An antibody Fv against a fungal EthD domain

The surface covered by this antibody was a mostly helical patch on an EthD domain-containing protein from Ceratocystidaceae. It mixed small, acidic and hydrophobic side chains and ran into a loop and the edge of a strand. The structures were predicted, and every effect on binding was a computational judgment of the modelled interface, with nothing measured.

The target sequence: MSGTGTFSVSFTYVNDPKASFDLDYYLKTHMPLVESKWKEFGLLGYKVVQYDTSDPDNQPPLRVVCISTWKDEASWKNAFAQSCTAAILDDVPNFSSIPVKPYTGIFY

The starting Fv: VH: EVQLVESGGSVVQPGRALRLSCAASGILIGVLRLYWVRQAPGKGLEWLGVIIKIFDDTYYADSVKGRFTISRDNSKNTLYLQMNSLRIEDTAVYYCAKLISGEVPPRGNNSVWGQGTTVTVSS VL: QSVLTQPRSVSGSPGQSVTISCTGTSSDAIIGNDVSWYQQHPGKAPKFMIYDDSKRASGVPDRFSGSKSGNTASLIISGLQAEDEADYYCSSIISLSPLVFGGGTQLTVL

Predicted starting complex, target first:
């Protein structure tokens, strides 16, 4: 029932050894900001994954991913076009030295 | 600290093309949402366009739409403004700017303007 | 035609206070959107002064303040100094793509 066919946007941050990523700020400040701005435009929820980088022989290509769930693709596009999205995008330098890379998808 | 430096301004004839550059330092250009803004002599600030880096979407003011194109080169950490079919009224100082939304926490993440580059279109 | 309207000029004497207004021509130009203020001296690039309607940018003296009421934003400069003589612009982000500037206000200090 839930999940299958649901629209998703994953916000990814690559595992670059020269990059910095402040996970505490991301969880306590950035994601509450995101939710406060996009909830009214169809953001249903999100999960944040921090990948295990402790094994030098098994380094993941991504450090952090936020997997977001949306009412539909039209809602996502409408939310992204809102003036409030500027605050979300302009907050990225406060926790990440590398750009966010988004990927859209469908849950199965 | 983030710095933006424009270059490429010159004197050109109407109908010609010109490409402006905005070199960024202190941060990867892909982390920033960046604007081009111009100011004609004795006039106010005029928004020209923005690149929204997450999807490389570009948006333009009606006055330049179809004539100006914003692009970037991540390997050079540089934003470009390609100006085609230049007109006398395009004469201005051109600024590259990081103009932040006001709800961003003030962890040193300030709006930044370049010093500008002058384009003069005259016959 | 500007979406944001500012007075063409204002003036004040050293030590006085002045207010520069920025009013939207439609209700959605200011209400619900953040407003920023920029100072520009002749021949210089604009300088970031106020963001989020009322917050001072780093390094801006506390005699600069901002407010918003309804569809009007205000820049208040108290304790005027000669160096405050400049052009002042408001801006608003109406959607992700368009940034709108007011027409600018020339401040003259006696």
């Amino acid at each position: 029932m839930s999940g299958t066919g649901t629209f998703s946007v994953s916000f990814t941050y690559v595992n670059d050894p020269k990059a910095s990523f402040d996970l505490d700020y991301y969880l306590k400040t950035h994601m509450p900001l995101v939710e406060s701005k996009w909830k009214e435009f169809g953001l249903l929820g999100y999960k944040v994954v921090q990948y295990d980088t402790s094994d030098p022989d098994n380094q993941p290509p991504l450090r952090v991913v936020c997997i977001s769930t949306w009412k539909d693709e039209a809602s996502w596009k409408n939310a992204f076009a809102q003036s409030c999205t500027a605050a979300i995008l302009d907050d990225v330098p406060n926790f990440s030295s590398i750009p966010v890379k988004p990927y859209t998808g469908i849950f199965y | 600290e983030v710095q933006l430096v424009e270059s490429g301004g010159s004197v050109v004839q109407p109908g010609r093309a010109l490409r402006l550059s905005c070199a960024a330092s202190g941060i990867l250009i892909g982390v920033l949402r960046l604007y081009w803004v111009r100011q004609a002599p004795g006039k106010g600030l005029e928004w020209l366009g923005v690149i929204i880096k997450i999807f490389d979407d570009t948006y333009y003011a009606d006055s330049v739409k179809g004539r100006f194109t914003i692009s970037r080169d991540n390997s050079k950490n540089t934003l470009y403004l390609q100006m085609n079919s230049l007109r006398i009224e395009d004469t201005a100082v051109y600024y590259c700017a990081k103009l932040i939304s006001g709800e961003v926490p003030p962890r040193g993440n300030n709006s930044v303007w370049g010093q500008g580059t002058t384009v003069t279109v005259s016959s | 035609q500007s979406v944001l309207t500012q007075p063409r000029s204002v003036s004040g004497s050293p030590g006085q206070s002045v207010t520069i207004s920025c009013t939207g021509t439609s209700s959605d130009a200011i209400i619900g959107n953040d407003v920023s203020w920029y100072q520009q001296h002749p021949g210089k690039a604009p300088k970031f002064m106020i963001y989020d309607d009322s917050k001072r940018a780093s390094g801006v003296p506390d005699r600069f303040s901002g407010s918003k009421s309804g569809n009007t934003a205000s820049l208040i400069i108290s304790g005027l100094q000669a160096e405050d003589e400049a052009d002042y612009y408001c801006s608003s982000i109406i959607s992700l793509s368009p940034l709108v500037f007011g027409g600018g206000t020339q401040l003259t200090v006696l």

Numbering is sequential along each chain. Heavy and light chain residues carry the prefixes H: and L:, and target residues have none. At the start, CDR-H1 lay against P93, I98 and P99, CDR-H2 covered F80, and CDR-H3 reached from A86 past D90 and N94 to D22. The light chain met the stretch from F80 to A86. Each trial was compared with the template, the best design up to that point.

The first trial made H:L28I and H:N109A, which were expected to weaken binding. In CDR-H3, H:N109 had hydrogen bonded to the D90 backbone and rested against N94, and alanine did neither. In CDR-H1, the isoleucine gave up leucine's contact with I98 and only grazed S97. Either loss could have contributed, and the template was unchanged.

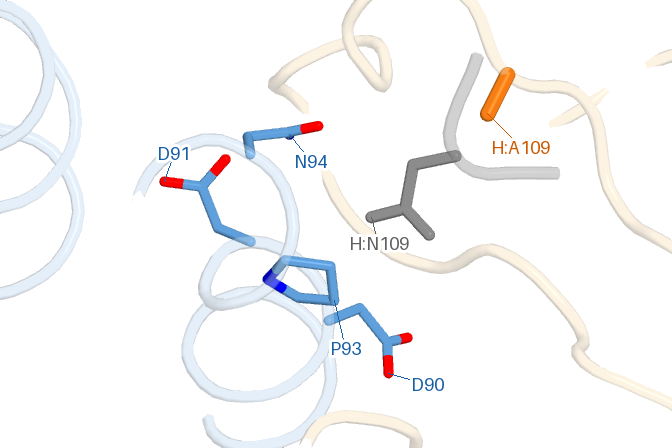
H:N109A beside D90, D91, P93 and N94, with the old side chain gray, the new one orange and the target blue. These views use one predicted model apiece and draw its polar contacts as dashes; the discussion ignores those that don't recur across predictions.

Carrying H:L32N, H:R33L and H:F55L, the complex appeared far less stable in prediction. H:R33, in CDR-H1, had formed a salt bridge with D90, which leucine cannot do. H:F55, in CDR-H2, had lain against W76, F80 and P102, while H:L32 only brushed P93. The variant could not be placed reliably, so the lost charge was a suspect and no more.

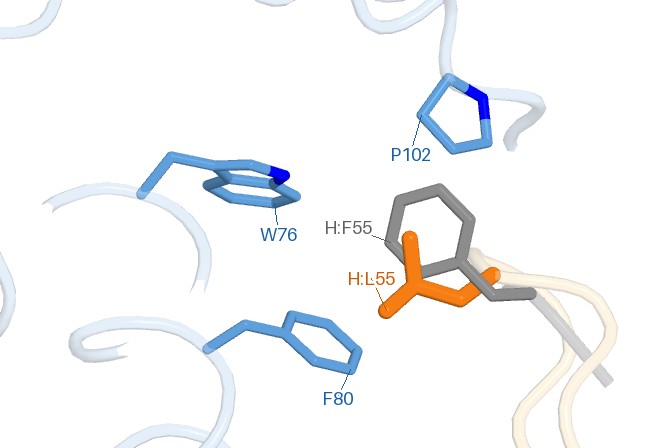
H:F55L with W76, F80 and P102.

With H:N109K and L:N33Y, predicted affinity fell sharply. Both asparagines had made hydrogen bonds, H:N109 to the D90 backbone and L:N33, in CDR-L1, to S83. Larger side chains may not have fitted these close polar contacts, but there was no trustworthy model in which to check.

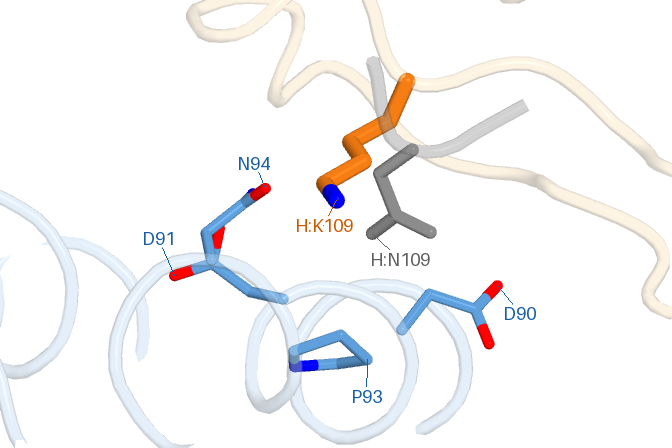
H:N109K near D90 and N94.

H:P105M with H:R107F was predicted to loosen the hold on the target. In CDR-H3, H:R107 had paired with D22, leaned on Y25 and N94, and hydrogen bonded to the N94 backbone. Phenylalanine, with neither charge nor side-chain donors, merely skimmed Y25, T29 and N94. The methionine also lost the backbone hydrogen bond from H:P105 to N94, so this end of the loop probably lost its anchorage.

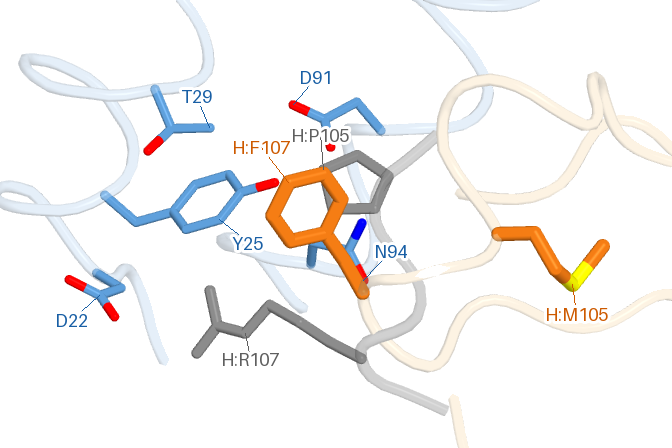
H:R107F and H:P105M with D22, Y25, T29 and N94.

Introduced together, H:D57M, H:E103D and L:I93T were a neutral change for predicted binding. The methionine gave CDR-H2 a new contact with F80, and the shorter acid at H:103 kept the salt bridge to K37. In CDR-L3, threonine sat more loosely than isoleucine against S83 and A86. Gain and loss may have cancelled, and none was retained.

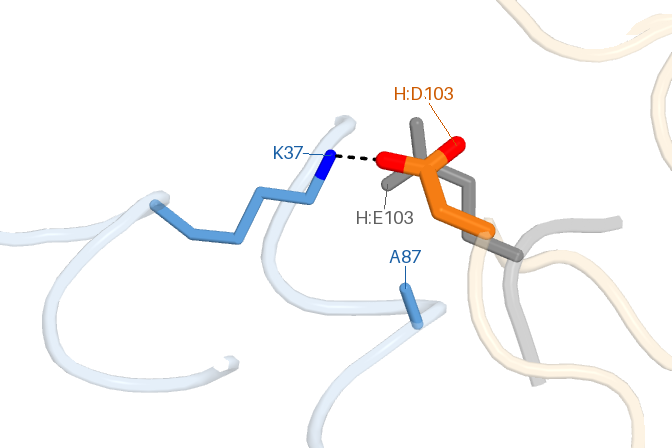
H:E103D with K37 and A87.

H:R33K, H:I54V and H:P105I were expected to weaken binding severely, and the model found no convincing arrangement. The original residues had supplied the D90 salt bridge, a hydrophobic contact with F80, L89, V100 and P102, and a backbone hydrogen bond to N94, respectively. Lysine keeps the charge but lacks arginine's reach and forked hydrogen bonding, which may have mattered, though the three could not be separated.

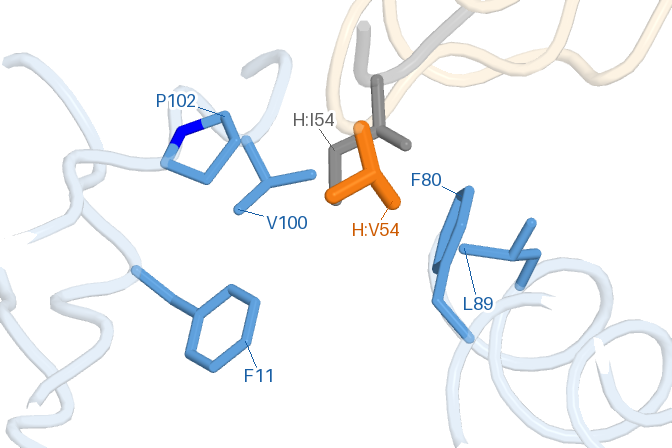
H:I54V among F80, L89, V100 and P102.

With H:V31L, H:I54V and L:L96I, the modelled complex appeared more stable, and this became the template. The longer H:L31 traded P93 for S97 while keeping I98 and P99. H:V54 let go of V100 but still covered F80, L89 and P102. L:I96 lost F80 yet kept A81, T85, A86 and the main-chain hydrogen bond to A81, and H:R33 gained L89. These conservative swaps perhaps refined the fit. They also suggested that H:I54V alone had not caused the preceding collapse.

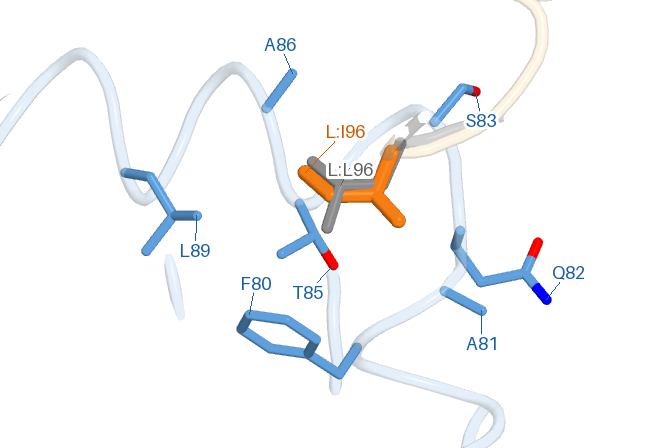
L:L96I with F80, A81, T85 and A86.

For the variant with H:S101K, H:R107H and L:I96S, computed affinity dropped steeply. Histidine is short and mostly uncharged, a poor substitute for the arginine at D22. Serine removed the hydrophobic bulk against T85 and A86, and lysine put a long chain where H:S101 had sat close to A86 and D90. No dependable pose emerged to distinguish these explanations.

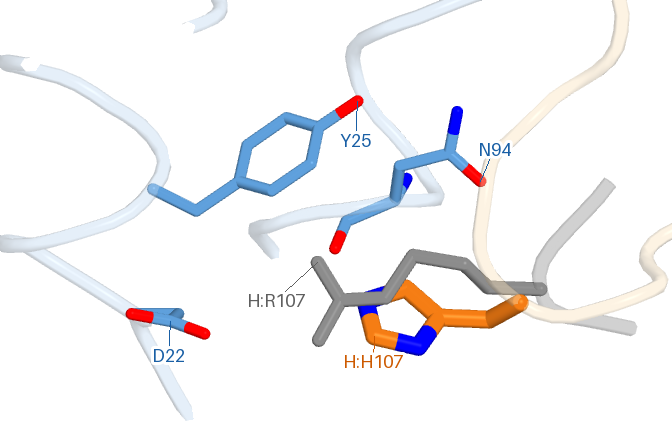
H:R107H laid onto the template's pose, with D22, Y25 and N94.

Given H:S101R, H:V104L and H:R107Q, the hold was predicted to loosen. H:R101 kept the backbone hydrogen bond to D90 and added S83, while H:L104 moved from D91 to the target's L33. H:Q107 made a backbone hydrogen bond to N94 but lost D22 and Y25, and H:N109 slipped off N94. Again, removing the positive charge near D22 was a plausible cost.

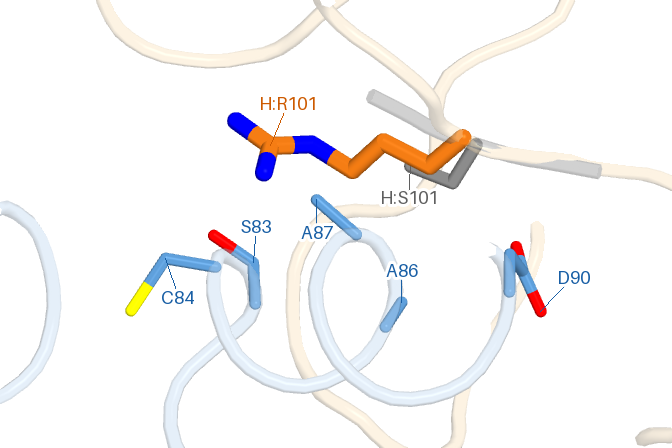
H:S101R with S83, A86, A87 and D90.

Introduced alone, H:P106R was a predicted improvement and was carried forward. The proline had made no lasting contact, and the arginine only brushed N94, so direct contacts did not explain the gain. Extra positive charge near an acidic surface, or a freer CDR-H3 backbone, might have helped.

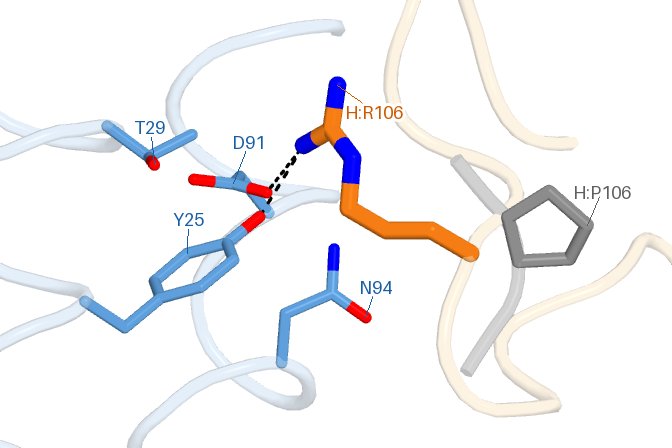
H:P106R near Y25, T29, D91 and N94.

H:G30I with L:P98L was expected to improve binding, and both entered the template. In CDR-H1, glycine had hardly reached P99, whereas isoleucine set a hydrophobic side chain against its ring. That was the visible gain, although L:98, which had no steady contact before or after, could have acted through the shape of CDR-L3.

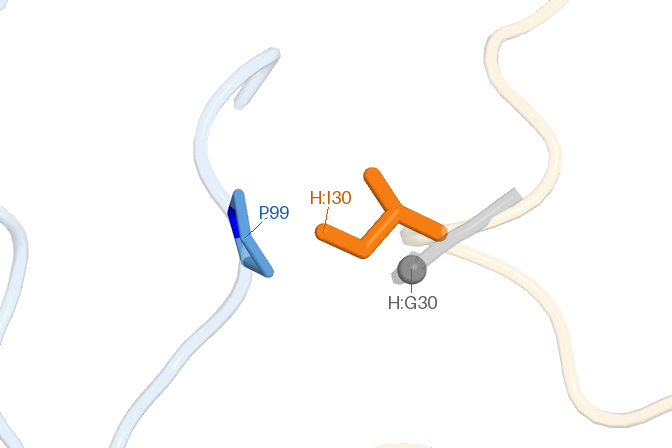
H:G30I beside P99.

Carrying H:K53S, H:F55N and H:R107P, the complex was predicted to be more stable, and all three were kept. H:N55 abandoned W76, F80 and P102, and H:S53 came only lightly against L89 and V100. H:P107 lost the D22 salt bridge, but H:R106 took it over and hydrogen bonded to the N94 backbone. H:P105 settled against Y25, while H:V104 left D91. The earlier replacements of H:R107 had lacked a neighbouring arginine, which may explain the different result. The aromatic ring at H:55 was evidently dispensable in this setting.

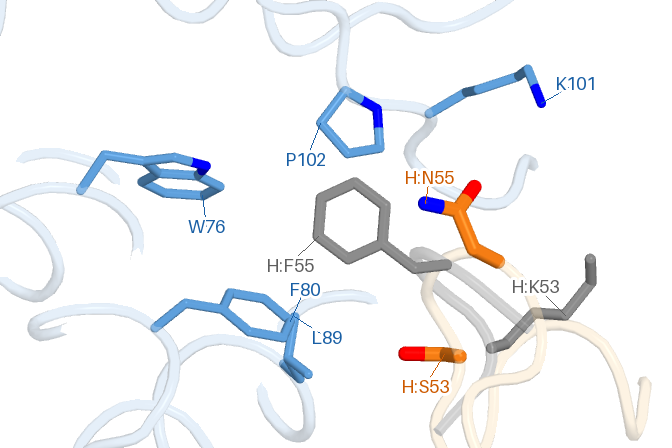
H:F55N and H:K53S with W76, F80, L89 and P102.

The predicted affinity of the H:L31F variant decreased. Phenylalanine kept the template leucine's contacts with P93, S97, I98 and P99 and added V92. Elsewhere H:E103 paired with K37 and H:P105 met D91, but H:V54 came off F80. The larger ring may have nudged the binder out of its best seating, despite the added contacts.

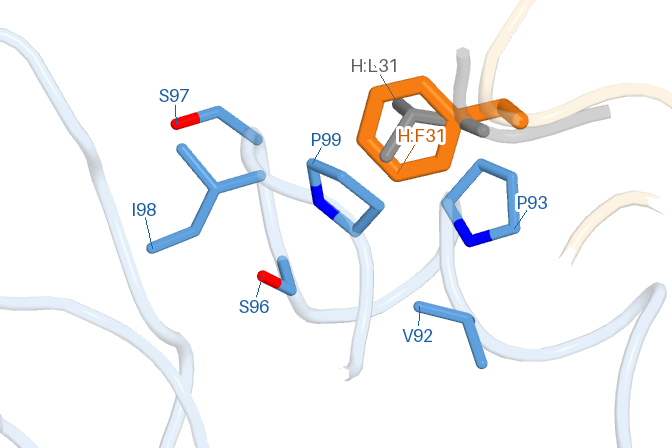
H:L31F with V92, P93, S97, I98 and P99.

With H:R33H, H:N55T and H:S101G present, the hold was predicted to loosen greatly. Histidine lost the D90 salt bridge and only grazed A86, L89 and D90. Glycine gave up A86, A87 and the backbone hydrogen bond to D90. H:T55 picked up F80, but H:V54 left it and H:P105 left Y25. Losing both polar links to D90 was the likeliest cause.

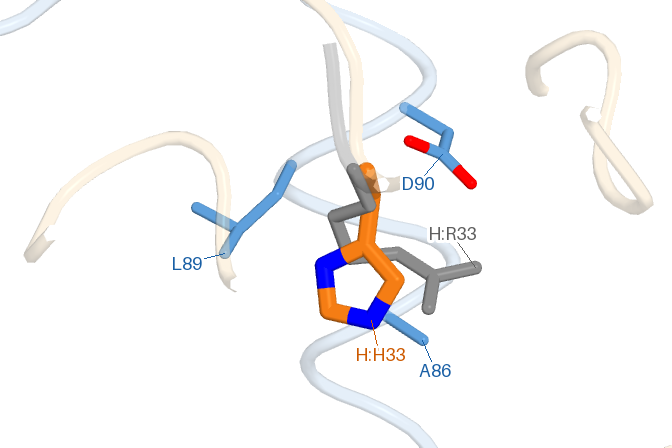
H:R33H with A86, L89 and D90.

On its own, H:S101F was a neutral change for computed binding and was not adopted. The ring made no steady contact, so serine's contacts with A86, A87 and D90 disappeared, as did the H:R106 salt bridge. H:V104 moved against D90 and D91, perhaps compensating. This pointed to H:R33H more than H:S101G in the preceding trial, although glycine was never tried alone.

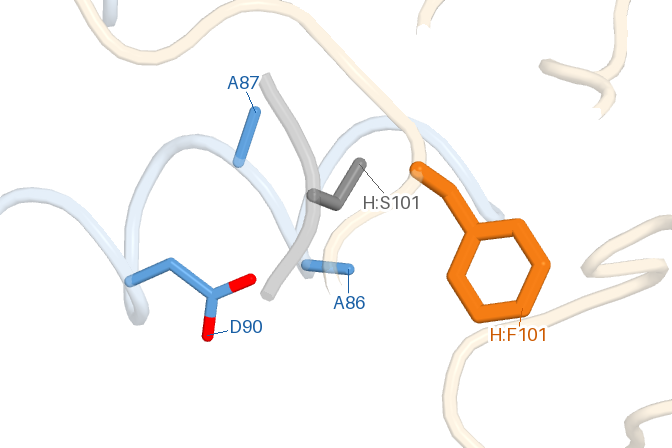
H:S101F near A86, A87 and D90.

H:R33Y, H:S101F and L:I96S were expected to weaken binding greatly. Tyrosine still covered A86 and L89 but could not form the D90 salt bridge, and a new one from H:K98 did not rescue the design. H:F101 lay against A86 and A87 without bonding to D90. L:S96 gained hydrogen bonds to the F80 and Q82 backbone but lost A86. Since H:S101F had been tolerated alone, suspicion fell on the other two mutations.

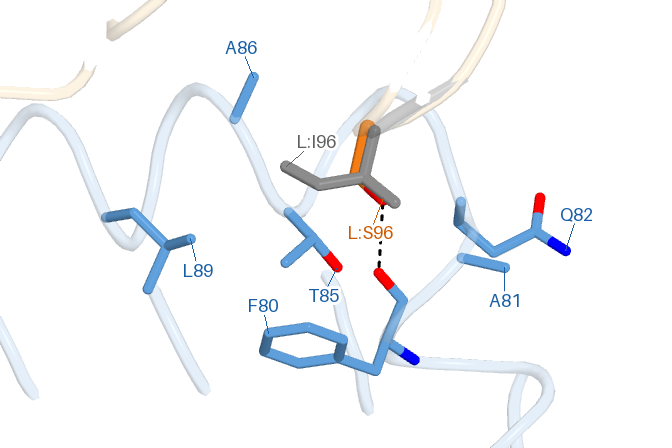
L:I96S with F80, A81, Q82, T85 and A86.

With H:I100Y, H:S101A and H:P105D, the modelled complex appeared about as stable as the template, which stayed in place. Tyrosine lay against D90 as isoleucine had, and alanine kept A86 and the hydrogen bond to D90, which needs only the main chain. H:D105 lost Y25 and N94, H:R106 lost D22 and H:V54 lost F80. New contacts from H:E103 to L33 and K37 may have offset this.

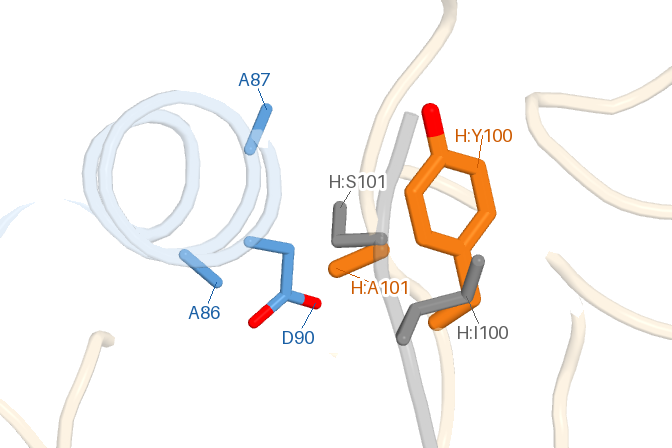
H:S101A and H:I100Y with A86, A87 and D90.

The best design overall came from the twelfth trial and carried H:G30I, H:V31L, H:K53S, H:I54V, H:F55N, H:P106R, H:R107P, L:L96I and L:P98L. It was predicted to bind far better than the start, with a confidently modelled interface.

Its sequence: VH: EVQLVESGGSVVQPGRALRLSCAASGILIILLRLYWVRQAPGKGLEWLGVIISVNDDTYYADSVKGRFTISRDNSKNTLYLQMNSLRIEDTAVYYCAKLISGEVPRPGNNSVWGQGTTVTVSS VL: QSVLTQPRSVSGSPGQSVTISCTGTSSDAIIGNDVSWYQQHPGKAPKFMIYDDSKRASGVPDRFSGSKSGNTASLIISGLQAEDEADYYCSSIISISLLVFGGGTQLTVL

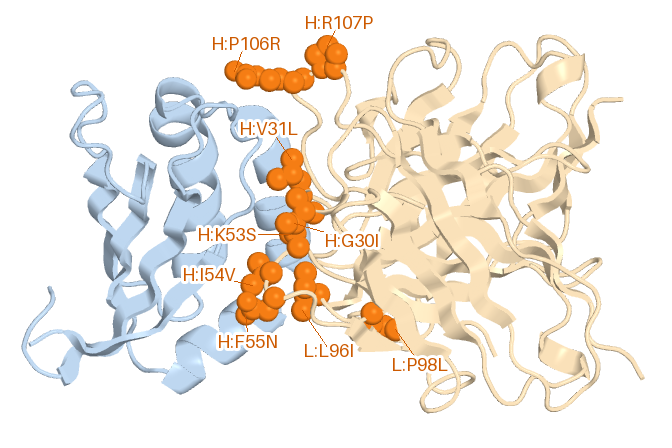
The whole final complex, with the target pale blue, the binder pale orange and the side chains that differ from the start as orange spheres.

The predictions favored a binder with an arginine at H:33, bridging to D90 and lying across A86 and L89. Every variant lacking it fared far worse, even with lysine, although it was never changed alone. They also favored an arginine in CDR-H3 facing D22, Y25 and N94, finally supplied by H:106, though its salt bridge could be traded for other contacts. Asparagines at H:109 and L:33 provided hydrogen bonds to the D90 backbone, N94 and S83, and were replaced only in designs that did worse.

Around this polar centre, the predictions favored aliphatic side chains: isoleucine at H:30 against P99, leucine at H:31 along P93 and S97 to P99, valine at H:54 over F80, L89 and P102, and isoleucine at L:96 against A81, T85 and A86. H:101 was comparatively forgiving, and H:55 needed no ring. The changes to avoid were removing the arginine at D90, stripping CDR-H3 of its arginine near D22, enlarging H:31 to phenylalanine and, less certainly, shrinking L:96 to serine.